The target is an ANR family transcriptional regulator from Enterobacterales, possibly one domain of it: MAFINNDSPLYFRAARDAIRLEQAGKYFEAATAWLQAHRLARTRNNQIWSERRSDFCMKQLKREMYKGTSNEQST

The starting binder is a nanobody: QWQLVESGGGLVQAGGSLRLSCTASGFAVSRNHMGWYRQTAGNEREWVAFISVSGSTYYADSVKGRFTISRDNAKNTVYLQMNSLKPEDTAVYYCATSLVYRGITGTYWGQGTPVTVSS

Modelled complex:
């Protein structure tokens, strides 16, 4: 679909997760969640927004090196 | 199930070089932001380098100009080329990614590969 006015519930769920992680200062995880949102985005506005937020979170990760991601591994 | 496996660590004299490798399985390095961290005993893991999906690279100030992160999508592998090594670079080096699994976003690490830089 080349042009649509609305995005899927999956996009908004991914975006909400990204916002939550960003607000918690978990920038590596937030960048990943925005990347997932970007893959799900249908509208041009949401594609651009999610891409910019992912890049922003990656830049913030550089500035927050002492706060780095300390999440425990799972698998 | 996914996995990250680091290799290429070892003992090297100051001023020397090493290339670390991180091979991923269960996901594509081309579609995920990837990073390298390092850790000394009794300290928190320190961020070293980061490569974005778009190919942008970022480095901690302590390694900038000496270390280069890159990837080979065909081998599903991320590299850390470490040049002009110093004793303070001695650490266990970890490859890392963040993944969304069943709606939960988490950071995942490899087993680590030890690097010792002697003076």
């Amino acid at each position: 679909m080349a042009f649509i006015n609305n995005d899927s519930p999956l996009y908004f769920r991914a975006a909400r997760d990204a916002i939550r992680l960003e607000q918690a200062g978990k920038y590596f995880e937030a960048a990943t969640a925005w990347l997932q949102a970007h893959r799900l985005a249908r509208t041009r506005n949401n594609q651009i927004w999610s891409e910019r937020r992912s890049d922003f979170c990656m830049k913030q990760l550089k500035r927050e090196m002492y706060k780095g991601t300390s999440n425990e591994q799972s698998t | 199930q996914w996995q990250l496996v680091e290799s290429g660590g070892g003992l090297v004299q100051a001023g020397g070089s090493l290339r670390l490798s991180c091979t991923a399985s269960g996901f594509a390095v081309s579609r995920n932001h990837m990073g390298w961290y390092r850790q000394t005993a009794g300290n928190e893991r320190e961020w070293v380098a980061f490569i974005s999906v778009s190919g942008s690279t970022y480095y901690a100030d302590s390694v900038k100009g000496r270390f280069t992160i890159s990837r080979d999508n065909a081998k599903n592998t991320v590299y850390l080329q470490m040049n002009s090594l110093k004793p303070e670079d001695t650490a266990v080096y970890y490859c890392a990614t963040s993944l969304v699994y069943r709606g939960i976003t988490g950071t995942y690490w490899g087993q680590g590969t030890p690097v010792t830089v002697s003076s």

The site is mostly helical. Target residues F28, A31, L35, M58 and L61 offer nonpolar surface, alongside acidic D17, E29 and D55 and basic R39, K59 and K62, while M65 lies in a loop. Numbering is sequential along each chain, not by an antibody scheme. All structures and outcomes here are computed, not measured. Each mutant is built on and compared with the best design so far, called the reference.

## Mutant 1

Problem: Do R31L and H33L in CDR1, with T105L in CDR3, push predicted affinity up or down?

Solution: Down. In the reference, binder H33 packs against target A31, L35 and M58 and hydrogen-bonds to target S54. Binder T105 bonds to target D17, and R31 has a backbone hydrogen bond with target R39. The leucines remove a repulsion between these arginines but cannot form side-chain hydrogen bonds, which may be why no reliable pose emerges.

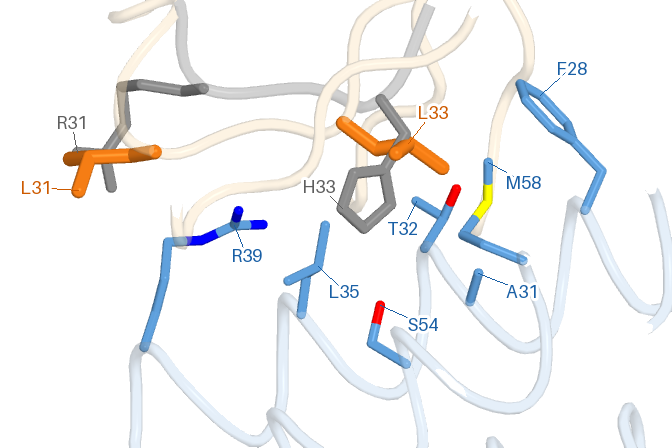
H33L and R31L, with old side chains gray, new ones orange, and target residues including L35, R39 and S54 blue. Each close-up shows one of several predicted models, with close polar atoms joined by dashes; the description keeps to bonds found in a majority of the models.

## Mutant 2

Problem: Does Y58D in CDR2 compromise predicted binding?

Solution: No, it is a large improvement and becomes the reference. The tyrosine lay against target M58 and K59, whereas the aspartate has no consistent partner. The binder shifts, bringing framework Y37 onto target F28 and E44 onto target K67. Some packing is lost elsewhere, but binder K64 no longer sits near the like-charged target K62. A smaller, acidic residue plausibly suits this lysine-rich patch.

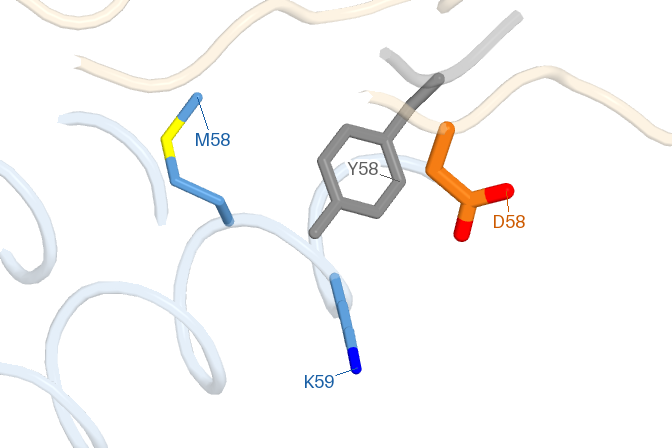
Y58D beside target M58 and K59.

## Mutant 3

Problem: How should H33V with G35V, both in CDR1, rank against the reference?

Solution: Far below it in predicted binding, with no dependable placement. Valine cannot reproduce the histidine's hydrogen bond to target S54, and it adds bulk where G35 just grazes target F28. Either mutation could be responsible.

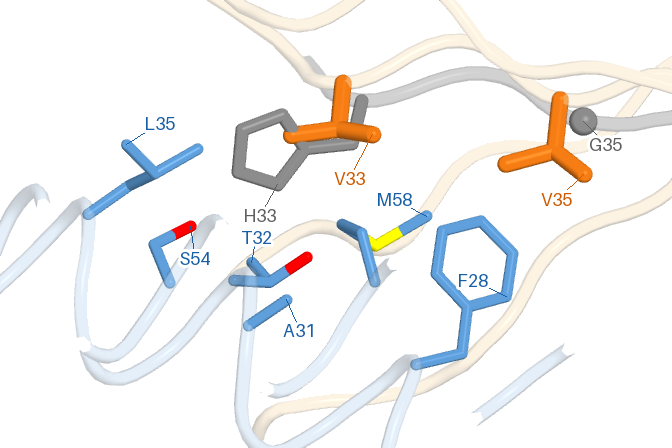
H33V and G35V with target F28, L35, S54 and M58.

## Mutant 4

Problem: Would you expect S52E and S54D in CDR2, plus Y108S in CDR3, to raise or lower affinity?

Solution: Predicted affinity falls sharply, and the pose becomes uncertain. Both original serines lightly touch target D55, while Y108 brushes target E72. Placing acids beside that aspartate probably causes repulsion, although losing the tyrosine may also matter.

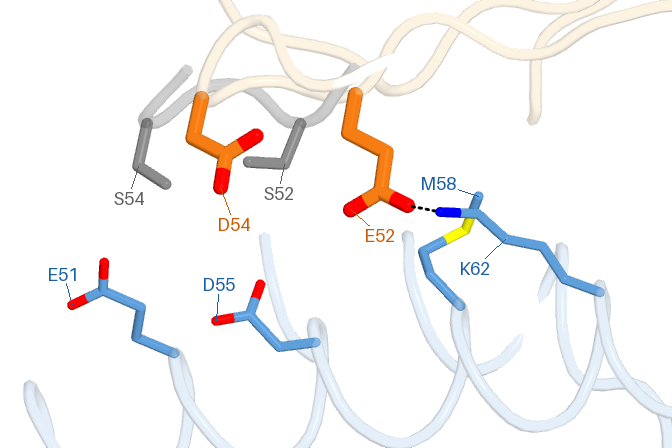
S52E and S54D with target E51, D55, M58 and K62.

## Mutant 5

Problem: Do T97M and S98L in CDR3 weaken predicted binding?

Solution: Yes, severely. Binder S98 hydrogen-bonds to target T32 and packs against F28 and E29, while T97 only skims target F28. Leucine lacks serine's hydroxyl and methionine needs more room than threonine, but without a trustworthy mutant pose the cause stays open.

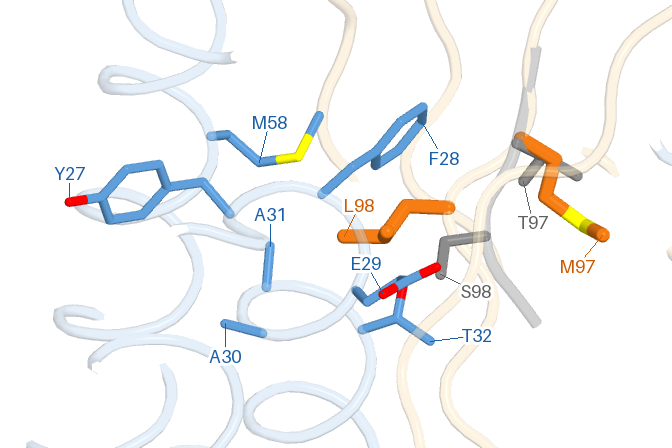
S98L and T97M laid onto the reference pose, with target F28, E29 and T32.

## Mutant 6

Problem: Where does a mutant with M34V, D58E and L99Y, one in each CDR, rank?

Solution: Far below the reference in the prediction, with no settled pose. Binder M34 and L99 make only glancing contact with target F28 and T32 respectively, and D58 has no regular partner. These contacts do not explain the drop.

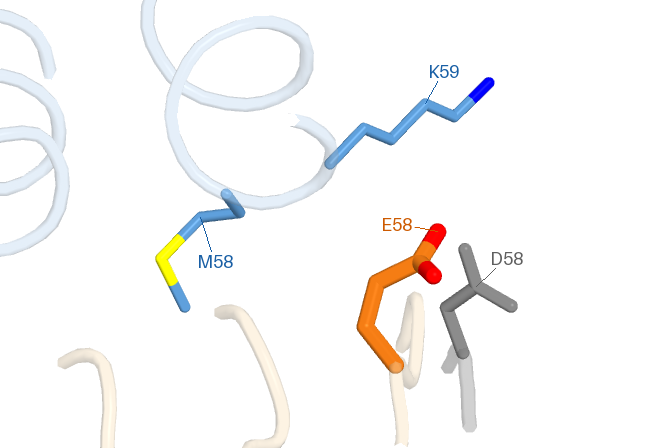
D58E beside target M58 and K59.

## Mutant 7

Problem: Which way do F50M in CDR2 and Y101R in CDR3 move predicted affinity?

Solution: Up, and both are carried forward. Binder M50 covers target M58, K59 and L61, as the phenylalanine did, and position 101 has no lasting contact before or after. Binder S54 gains a hydrogen bond to target D55, while S98 and T107 lose contacts with target E29. Flexible methionine may let CDR2 settle better, but its effect cannot be separated from the arginine's.

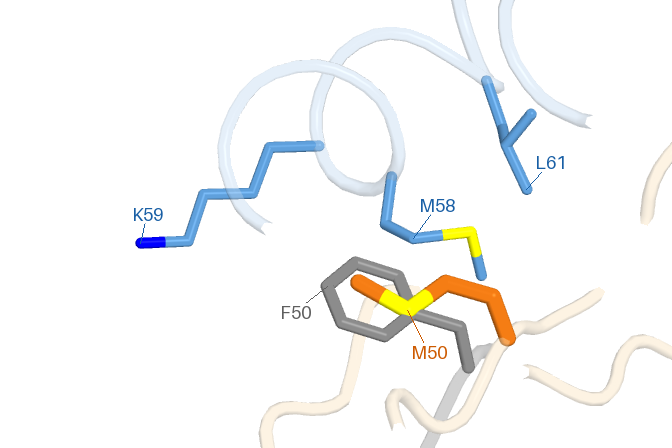
F50M with target M58, K59 and L61.

## Mutant 8

Problem: Is modelled binding compromised by G103H and Y108P in CDR3?

Solution: Yes, badly, and no convincing complex forms. Binder G103 and Y108 have only marginal contact with target D17 and S70 respectively. Removing a glycine and adding a proline both restrict the backbone, so altered loop shape is a reasonable suspicion.

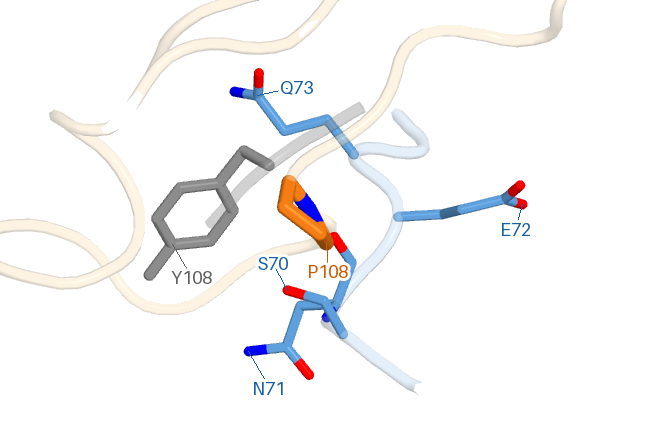
Y108P laid onto the reference pose, with target S70, N71, E72 and Q73.

## Mutant 9

Problem: How should S98M, L99R and T105V, all in CDR3, rank against the reference?

Solution: Above it in predicted binding, making this the new reference. Binder M98 gives up the hydrogen bonds to target T32 but packs against F28, E29 and T32. V105 keeps target E29 and T32 while losing L21, and position 99 still only brushes T32.

Elsewhere, binder H33 trades target L35 for F28, S52 gains target M58, and S56 bonds to target D55, while binder W2 and R31 lose some packing. Nonpolar contact may outweigh the lost bonds, though no single mutation can take the credit.

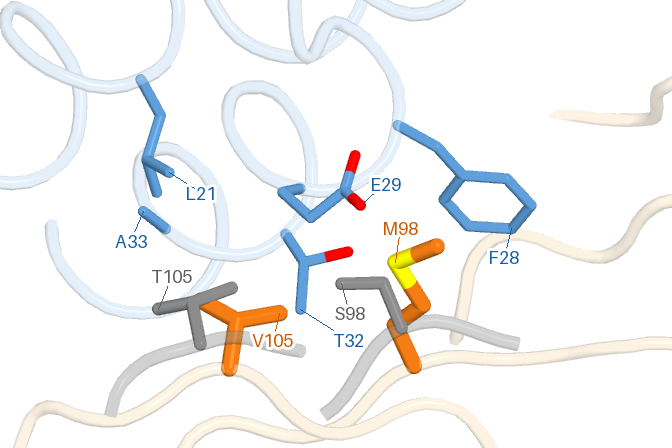
S98M and T105V with target L21, F28, E29 and T32.

## Mutant 10

Problem: Does I51W in CDR2 send predicted affinity up or down?

Solution: Neither, it seems, so the reference stays. Both side chains scarcely reach target M58, suggesting that the extra bulk lies outside the interface.

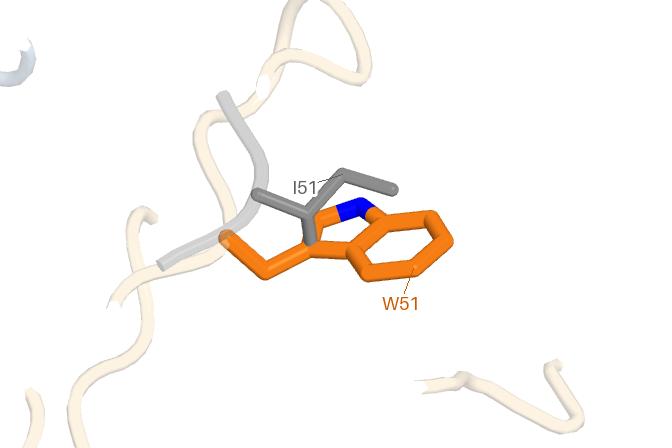
I51W, with no target residue close enough to draw.

## Mutant 11

Problem: Does N32F in CDR1, with R99L and G103E in CDR3, impair predicted binding?

Solution: Yes, greatly, leaving the pose unresolved. The original residues are peripheral: N32 by target L35 and R39, R99 by target T32, and G103 by target D17. Glutamate might repel D17, or the mutations might distort the loops.

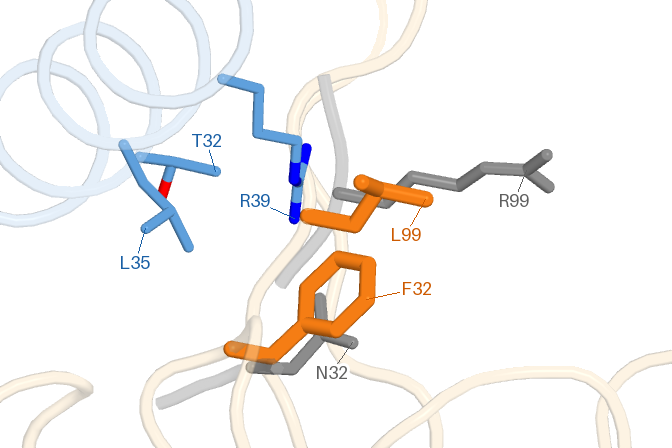
N32F and R99L with target T32, L35 and R39.

## Mutant 12

Problem: Where would you rank H33I and G35V in CDR1 combined with A96W in CDR3?

Solution: Far below the reference, by prediction, and without a credible pose. Binder H33 packs against target F28, A31 and M58 and makes a hydrogen bond to target S54 that isoleucine cannot. Enlarging G35 and A96, both at the edge of target F28, may add crowding.

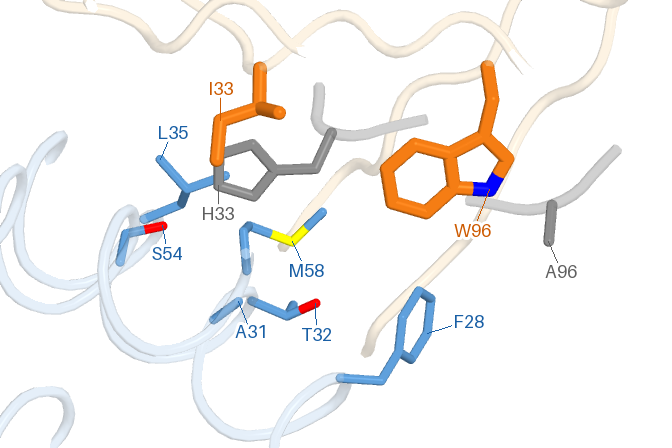
H33I and A96W with target F28, A31, S54 and M58.

## Mutant 13

Problem: Does I51P in CDR2 raise or lower computed affinity?

Solution: It lowers it steeply, and the binder cannot be placed reliably. I51 hardly meets target M58, and tryptophan is tolerated here. Proline, which lacks a backbone NH, probably disturbs the structure supporting CDR2.

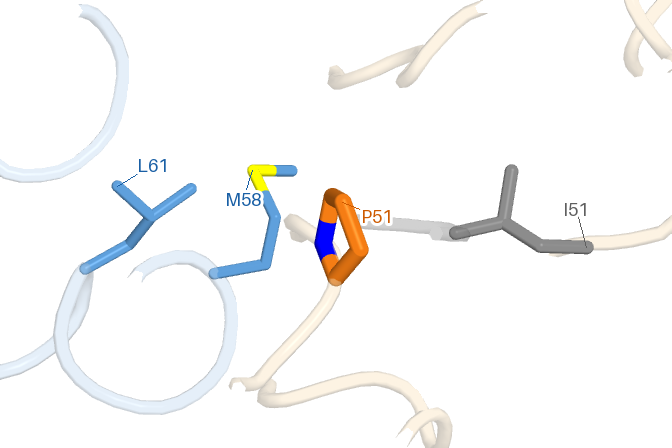
I51P laid onto the reference pose, with target M58 and L61.

## Mutant 14

Problem: Does H33Y in CDR1 compromise predicted binding?

Solution: Yes, heavily, with no clear pose remaining. This mutant isolates position 33. Tyrosine is aromatic and can hydrogen-bond, but it is longer than histidine and likely cannot fit among target F28, A31 and M58 while bonding to target S54.

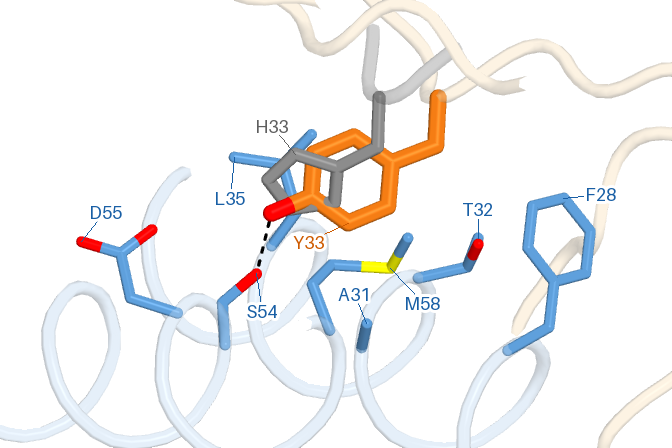
H33Y with target F28, A31, S54 and M58.

## Mutant 15

Problem: How do M34S, M50F and M98V, one in each CDR, rank against the reference?

Solution: Far below it in modelled binding. Binder F50 keeps target M58 but loses K59 and L61, V98 retains methionine's partners, and position 34 stays marginal. The pose shifts, adding contacts with target L21, A33 and L35. However, binder H33 leaves target F28, E46 leaves target Y66, and W47 loses its backbone hydrogen bond with target M65. The losses apparently outweigh the gains.

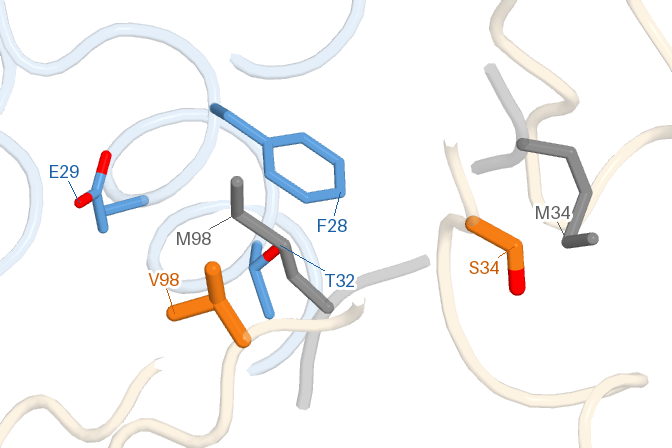
M98V and M34S with target F28, E29 and T32.

## Mutant 16

Problem: Do R99K and G103S in CDR3 push predicted affinity up or down?

Solution: It stays about level, so neither is kept. Lysine preserves the positive charge and the faint contact with target T32. Binder S103 adds a hydrogen bond to target D17, perhaps offset by the cost of displacing water.

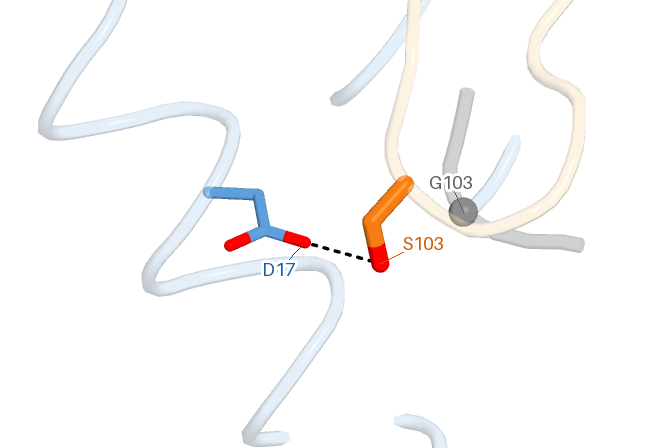
G103S beside target D17.

## What the predictions favor

The best design carries F50M, Y58D, S98M, L99R, Y101R and T105V, and has a confidently modelled interface with far better predicted binding than the start: QWQLVESGGGLVQAGGSLRLSCTASGFAVSRNHMGWYRQTAGNEREWVAMISVSGSTDYADSVKGRFTISRDNAKNTVYLQMNSLKPEDTAVYYCATMRVRRGIVGTYWGQGTPVTVSS

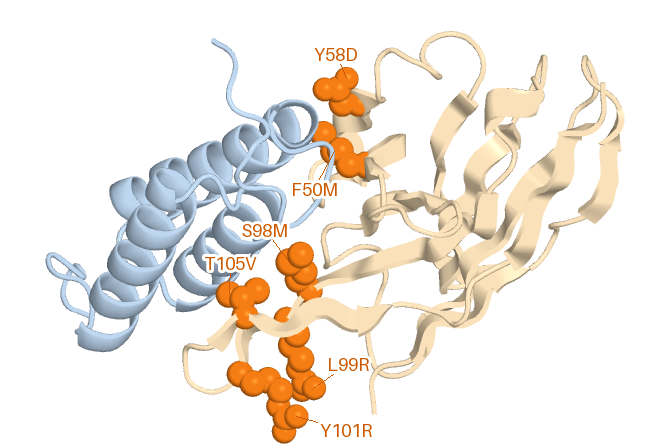
The final complex, with the target pale blue, the binder pale orange, and side chains that differ from the start as orange spheres.

The predictions favor histidine at binder position 33, combining nonpolar packing with a hydrogen bond to target S54. Every mutant replacing it fares worse. They also favor aspartate over tyrosine at 58, where the final model shows a salt bridge to target K62.

Methionines at 50 and 98 cover the patches around target M58 and F28, and valine at 105 meets target E29 and T32, though each arrived with other mutations. Small hydrogen-bond donors, the serines at 52, 54 and 56, suit target D55. The framework also contributes, with Y37 on target F28 and E44, E46 and W47 along the loop bearing target M65 and Y66.

The predictions disfavor tyrosine at 33 and proline at 51. More tentatively, since the evidence comes from combined mutations, they advise against acids near target D55 or D17, added bulk at binder positions 35 and 96, and proline at 108.